The target is a prenyltransferase alpha-alpha toroid domain-containing protein from a Candidatus Bathyarchaeota archaeon, or possibly one domain of it. Its site spans two helices, the loop between them and the C-terminal tail. The binder is an 83-residue minibinder.

Target sequence: MLLKETLDYVRACEKPYGGFTVVPNTSTPYMEHVYYGVSTLNLLGGRLKYPNQTTELVLKCQNANSGFARSDVGISTFEDTFYAVSILKTIEERWLFA

Starting binder: MKKIKIKLKINKKKQKGGSESENLIDALLNLMAISLLSVKDKKEAEKIVEKFSKIVKKHKKKNGGIDPTVEEFVKKLGKLFLS

Backbone model:
Amino acid sequence: MLLKETLDYVRACEKPYGGFTVVPNTSTPYMEHVYYGVSTLNLLGGRLKYPNQTTELVLKCQNANSGFARSDVGISTFEDTFYAVSILKTIEERWLFA
Amino acid sequence: MKKIKIKLKINKKKQKGGSESENLIDALLNLMAISLLSVKDKKEAEKIVEKFSKIVKKHKKKNGGIDPTVEEFVKKLGKLFLS
Repeated sequence: MLLKETLDYVRACEKPYGGFTVVPNTSTPYMEHVYYGVSTLNLLGGRLKYPNQTTELVLKCQNANSGFARSDVGISTFEDTFYAVSILKTIEERWLFA
Repeated sequence: MKKIKIKLKINKKKQKGGSESENLIDALLNLMAISLLSVKDKKEAEKIVEKFSKIVKKHKKKNGGIDPTVEEFVKKLGKLFLS
């Protein structure tokens, strides 16, 4: 079934150090990919395997202006800040004490 | 309760770029997003979004425009927290 296959694929992309990588040959989970992975799991009724690690990854991306970058190196953007806030909201509401 | 307080870093090094006035607006909008994470009452969230929407509109009027990513950010945050 297509929904089950999608869920299995997204779960296979989750990293034990936090986040998701959907681009081959990269070990750095970028904020947009984490957002899409988290959003897909939430929509399909799945759960993160590593919610604490993903939270830590997102927080490492925060800069001095309180905004978030796409990685732990870079400048903040409103797009990445929205992704980060959405991720943290979903994790806090659904997954940290399941 | 299944709630965890997310401690956010505030004292990282200042980012390069932008005017001093624009850097202040960026910081205020980012703080709005963080404040919304701590608020559980939808009415309180509505007040926060409305306050920052007014700040953005005032800034846009004074400067004859604003970066469209700012307007989209406020709109997306409103949808996320108020829907």

Every structure and outcome here is a model's prediction, not a laboratory measurement.

At the outset, the binder's first and third helices lie against the target's Phe78, Phe82, Val85 and Lys89, while its N-terminal loop reaches Gln62, Leu88 and Phe97. Each mutant is compared with the parent sequence, meaning the best design so far. Substitutions always refer to the binder.

The p.Leu37Phe mutant is expected to bind on par with the parent sequence. In the first helix, Leu37 packs against the target's Val85, Leu88 and Lys89, whereas the phenyl ring keeps only the latter two. New contacts from the binder's Ile4 and Ile6 bring no net advantage, and the substitution is set aside.

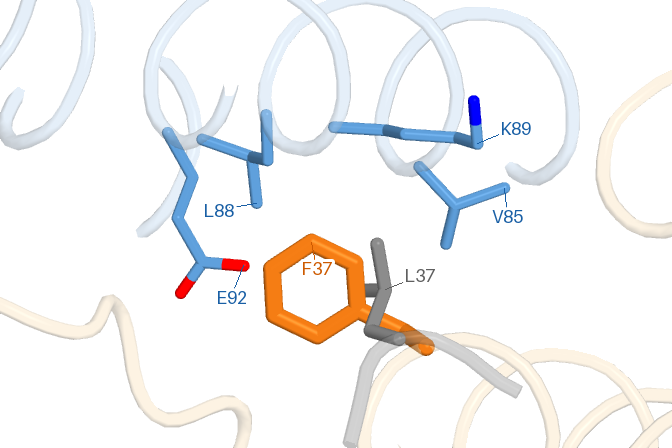
The p.Leu37Phe substitution, with the old side chain gray, the new one orange and the target's Val85, Leu88, Lys89 and Glu92 blue. These views use one predicted model apiece and draw its polar contacts as dashes; the text goes by what most predictions agree on, which may be fewer bonds.

Consider p.Thr69Lys, which is predicted to hurt binding. Thr69, in the third helix, only grazes the target's Phe78, yet with lysine the model cannot place the binder reliably. So faint a contact does not explain the loss. Threonine stays.

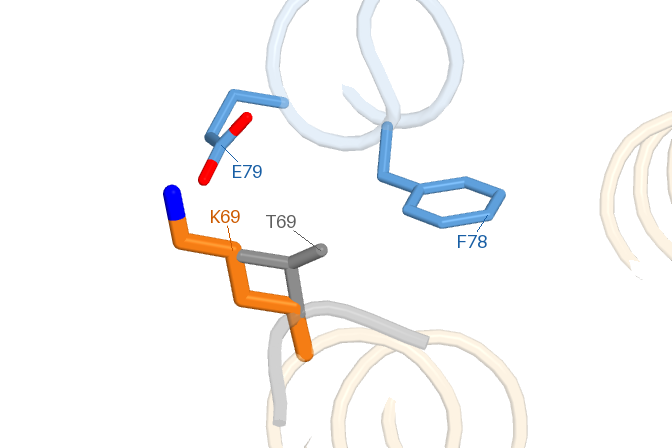
The p.Thr69Lys substitution near the target's Phe78 and Glu79.

The model estimates that p.Lys3Gln with p.Phe73Tyr greatly diminishes binding. Lys3, in the N-terminal loop, brushes the target's Glu92 and Phe97, while Phe73, in the third helix, sits against its Phe78, Thr81 and Phe82. The mutant has no dependable placement. A hydroxyl may be costly to bury in this largely nonpolar patch, although the substitutions cannot be judged separately.

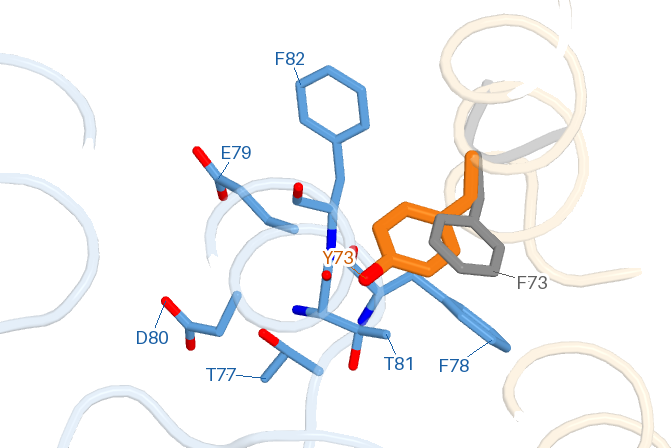
The p.Phe73Tyr substitution, laid onto the parent's pose, with the target's Phe78, Thr81 and Phe82.

The predicted effect of p.Leu8Asn with p.Gln15Ala is weaker binding. Both lie in the N-terminal loop, where Leu8 rests on the target's Gln62 and Gln15 skims its Asn63 and Asn65. The mutant's position is uncertain. Trading a hydrophobic side chain for a small amide could loosen the loop, but shortening Gln15 may also contribute.

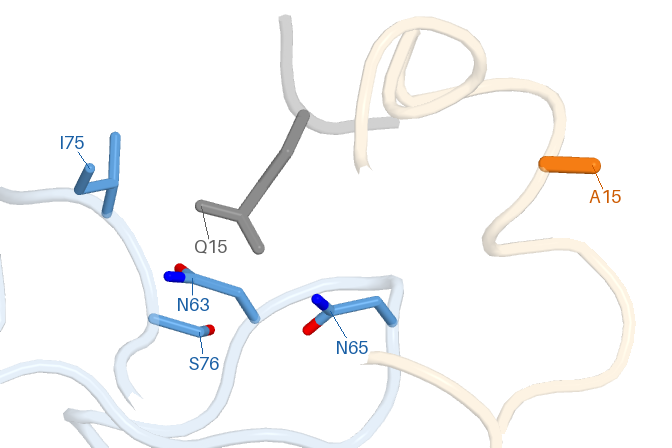
The p.Gln15Ala substitution, overlaid on the parent's pose, near the target's Asn63 and Asn65.

With p.Lys3Asp and p.Leu8Tyr, the binder's predicted hold loosens sharply. No reliable arrangement replaces the contacts of Lys3 and Leu8. Aspartate brings negative charge near the target's Glu92, and tyrosine puts a bulky, polar-tipped ring near its Gln62. Either might disturb the loop.

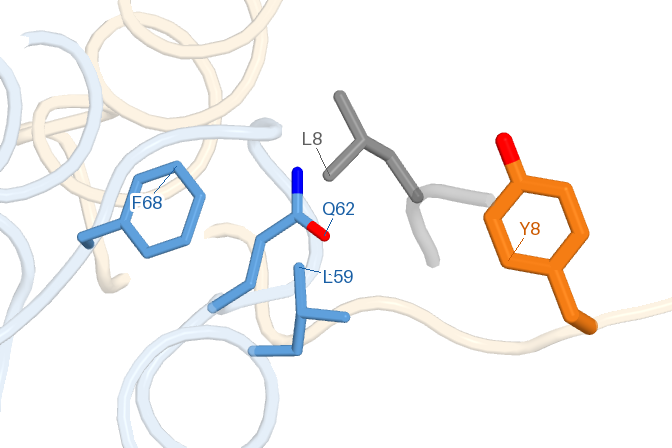
The p.Leu8Tyr substitution, laid onto the parent's pose, with the target's Leu59, Gln62 and Phe68.

Together, p.Leu31Gln and p.Leu80Gly are expected to make a far looser binder. Leu31, in the first helix, scarcely meets the target's Ser66, but Leu80, in the third, lies against its Phe82, Ser86 and Lys89. The model finds no convincing fit for the mutant. Glycine removes a packing side chain and tends to destabilize helices, making it the more plausible cause, though it is not tested alone.

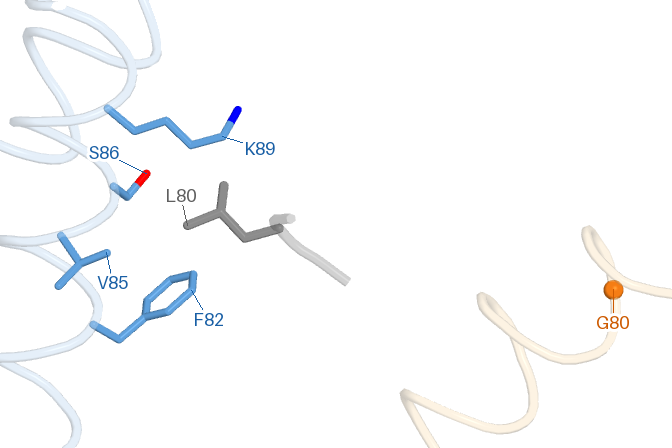
The p.Leu80Gly substitution, overlaid on the parent's pose, with the target's Phe82, Val85, Ser86 and Lys89.

The mutant carrying p.Lys9Arg and p.Leu31Tyr is predicted to bind more weakly than the parent sequence. Lys9, in the N-terminal loop, hydrogen-bonds to the target's Gln62 through its backbone, which arginine could equally do. Tyrosine may be too large beside the target's Ser66, but the mutant cannot be positioned well enough to tell. The starting design remains the parent sequence.

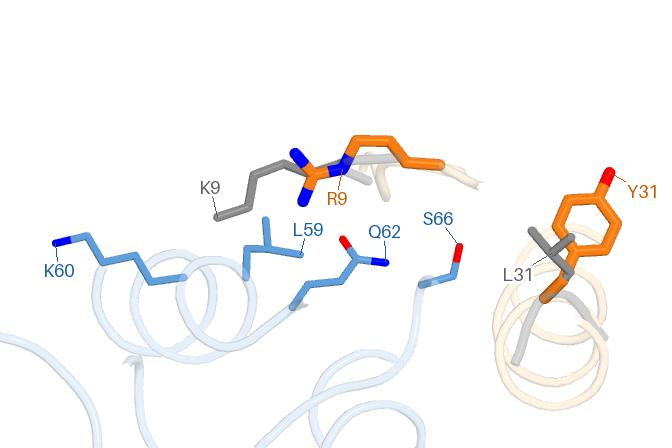
The p.Lys9Arg and p.Leu31Tyr substitutions, laid onto the parent's pose, near the target's Gln62 and Ser66.

Consider p.Asn30Phe with p.Leu31Asn, a pair predicted to help binding. In the first helix, Asn30 hydrogen-bonds to the backbone of the target's Asn65 and touches Ser66 and Gly67. Phenylalanine gives up that bond but covers the same residues and extends to the target's Ser76, Thr77, Phe78 and Thr81. Next to it, Asn31 turns a glancing contact with the target's Ser66 into a hydrogen bond. The ring appears to fill space between the target's loop and helix that asparagine leaves open. Both substitutions enter the parent sequence.

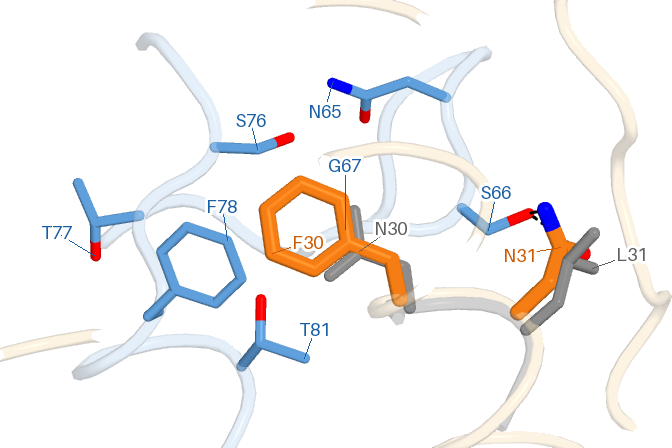
The p.Asn30Phe and p.Leu31Asn substitutions with the target's Asn65 to Gly67, Ser76 to Phe78, and Thr81.

The model estimates that p.Asn31Pro leaves binding about unchanged. Proline replaces the hydrogen bond to the target's Ser66 with simple packing. Elsewhere, the binder's Leu77 gains the target's Val85, while its Ile6 loses the target's Leu88. The bond thus seems dispensable, which indirectly points to Phe30 as the source of the preceding gain. Asn31 is retained.

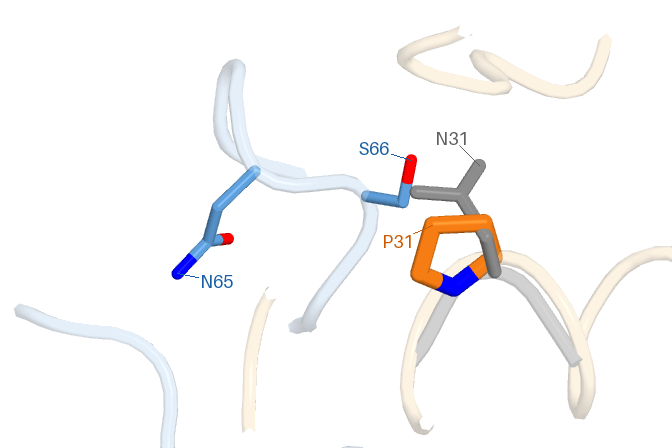
The p.Asn31Pro substitution beside the target's Asn65 and Ser66.

The computed effect of p.Leu29Asn with p.Phe81Leu is much weaker binding. The binder's Leu29, in the first helix, packs on the target's Phe78, and its Phe81, in the third, on the target's Val85 and Lys89. The mutant has no trustworthy placement. One substitution makes a nonpolar contact polar and the other shrinks one, so both could erode the interface. Neither is kept.

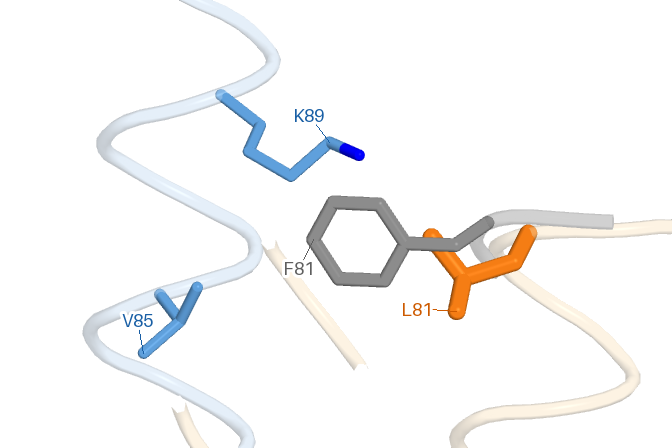
The p.Phe81Leu substitution with the target's Val85 and Lys89.

With p.Leu37Phe, now made alongside Phe30 and Asn31, the predicted hold tightens. As before, the ring keeps the target's Leu88 and Lys89 and gives up Val85. This time, however, the binder's Lys2 and Ile4 form backbone-to-backbone hydrogen bonds with the target's Ala98 and Leu96, and its Lys3 packs on the target's Glu93. These apparently outweigh lost contacts with the target's Thr55 and Phe68. The benefit may therefore be indirect, arising from how the N-terminus settles against the target's tail, and it depends on the background. Phe37 is carried forward.

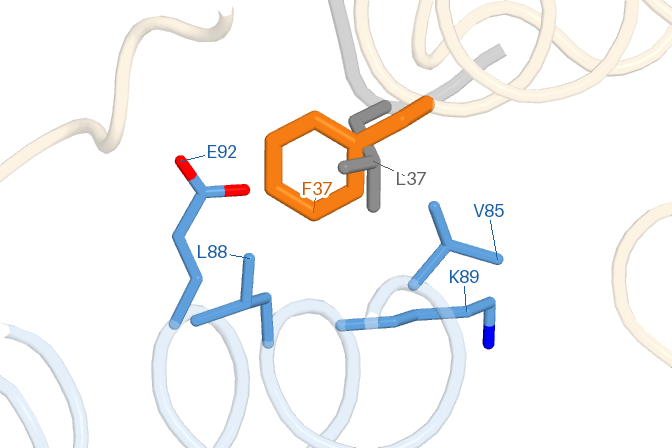
The p.Leu37Phe substitution with the target's Val85, Leu88, Lys89 and Glu92.

Together, p.Lys9Arg and p.Lys40Arg are expected to make a tighter binder. Arg9 preserves lysine's packing and backbone bond with the target's Gln62 and adds a hydrogen bond to that residue's backbone. In the loop after the first helix, Lys40 has no lasting contact, whereas Arg40 forms a salt bridge with the target's Glu92. The guanidinium group offers more hydrogen-bond donors than an amine, which could help at either position. Both join the parent sequence, with the credit undivided.

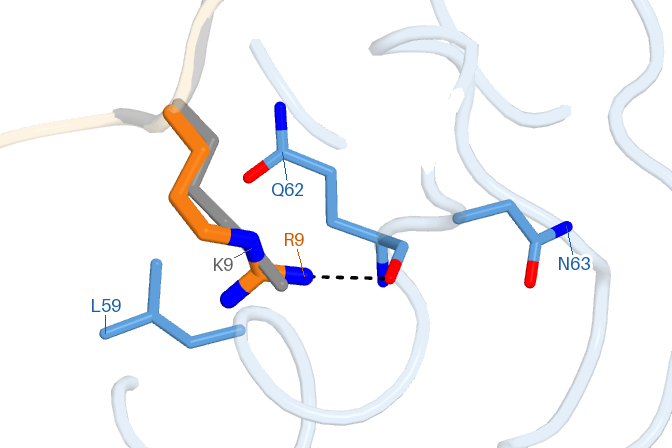
The p.Lys9Arg substitution with the target's Leu59, Gln62 and Asn63.

The mutant carrying p.Lys2Ala and p.Phe73Lys is predicted to bind far more weakly than the parent sequence. Lys73 abandons the target's Phe78, Thr81 and Phe82, and the binder shifts. Ala2 touches the target's Leu96 instead of bonding to Ala98, and the binder's Lys3 loses the target's Glu93 and Phe97. A charge is probably a poor replacement for a ring on that aromatic patch, although the N-terminal change may share responsibility.

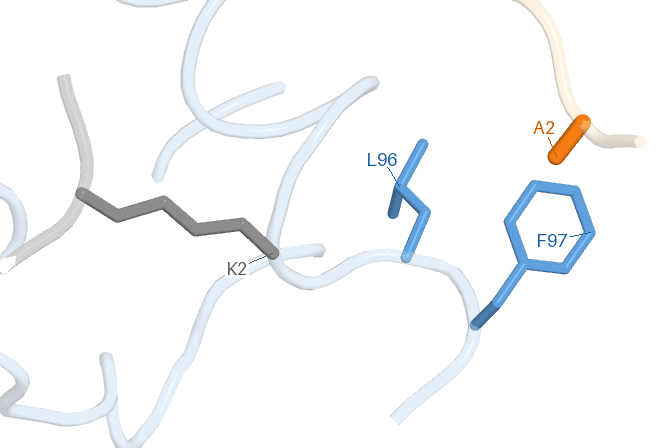
The p.Lys2Ala substitution, with the old binder laid onto the new pose, near the target's Leu96 and Phe97.

Consider p.Glu50Asp with p.Lys76Arg, which makes little difference to predicted binding. Position 50, in the second helix, has no steady contact with either side chain. In the third helix, Arg76 rests on the target's Phe82 just as lysine does, presumably because either long side chain can lie along the ring. The parent sequence stands.

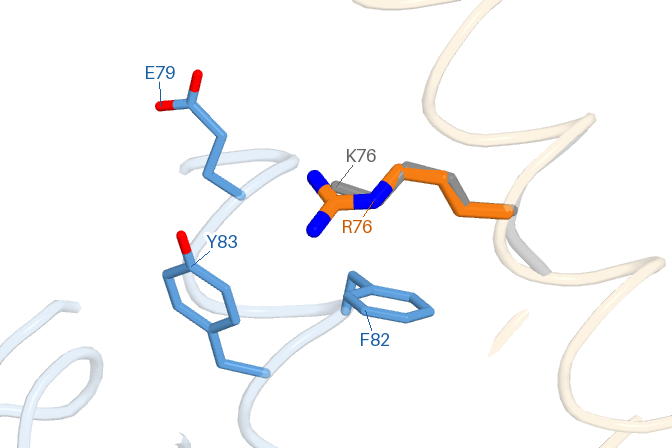
The p.Lys76Arg substitution with the target's Glu79, Phe82 and Tyr83.

The model estimates that p.Leu8His diminishes binding. Leu8 by now packs against the target's Phe68 and Leu88, whereas histidine leaves both and merely brushes Ser66. The binder's Ile4 finds new contacts, but its Lys2 and Lys3 lose their bonds to the target's Ala98 and Glu93. Leucine seems to anchor the loop on a hydrophobic surface, a reading consistent with the earlier asparagine and tyrosine mutants. Leucine stays.

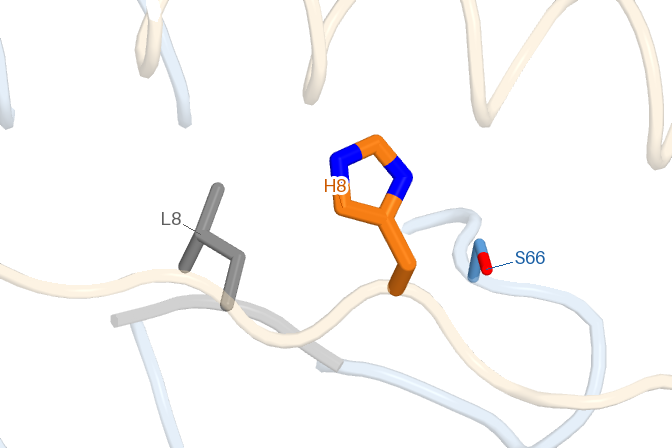
The p.Leu8His substitution, with the old binder laid onto the new pose, near the target's Ser66.

The predicted effect of p.Lys5Glu with p.Lys79Asp is weaker binding. In the N-terminal loop, Lys5 grazes the target's Glu92, while Glu5 grazes its Leu59 instead. Position 79, in the third helix, has no persistent contact before or after. Again the binder loses its bonds to the target's Ala98 and Glu93. Repulsion by the target's glutamates is possible, as is aspartate's poor fit in a helix, but the contacts do not settle the cause. Neither substitution is kept.

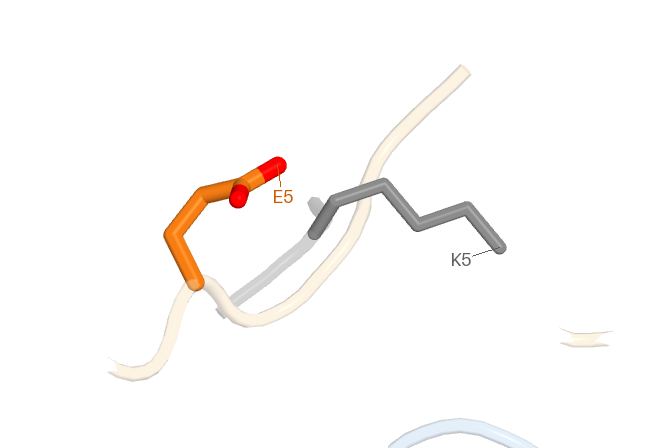
The p.Lys5Glu substitution, with the old binder laid onto the new pose and no target residue close enough to draw.

The best design overall carries p.Lys9Arg, p.Asn30Phe, p.Leu31Asn, p.Leu37Phe and p.Lys40Arg. It is predicted to bind far better than the starting design, and its interface is modelled with confidence.

Final binder: MKKIKIKLRINKKKQKGGSESENLIDALLFNMAISLFSVRDKKEAEKIVEKFSKIVKKHKKKNGGIDPTVEEFVKKLGKLFLS

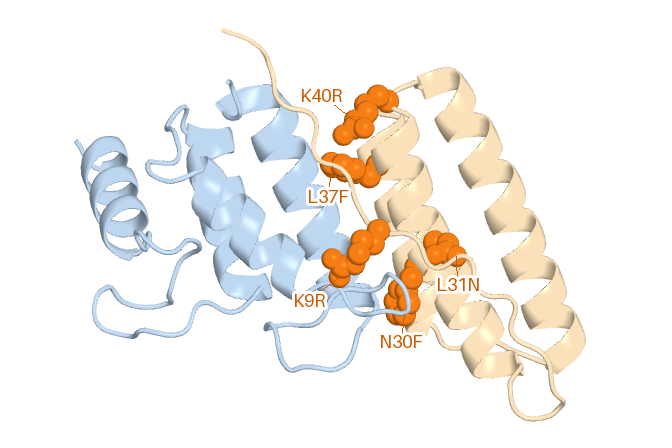
The final complex, with the target pale blue, the binder pale orange and the side chains that differ from the start as orange spheres.

For this target, the predictions favor a broad hydrophobic face on the binder's first and third helices. Phe30 fits between the target's Asn65 and Thr81, while Leu29, Val70 and Phe73 gather around the target's Phe78. The binder's Leu80 and Phe81 cover the target's Val85 and Lys89, and Phe37 lies on its Leu88 and Lys89, an advantage seen only once Phe30 and Asn31 are present. Position 31 accepts asparagine or proline, and position 76 lysine or arginine.

They also favor an N-terminal loop held by nonpolar side chains at positions 4, 6 and 8 and by backbone bonds to the target's Leu96 and Ala98. Arginines at binder positions 9 and 40, tested together, engage the target's Gln62 and Glu92. The changes to avoid are histidine at position 8, lysine at 69 and, on the evidence of paired substitutions only, polar or smaller residues at 29, 73, 80 and 81, asparagine or tyrosine at 8, and acidic replacements for the lysines at 3, 5 and 79.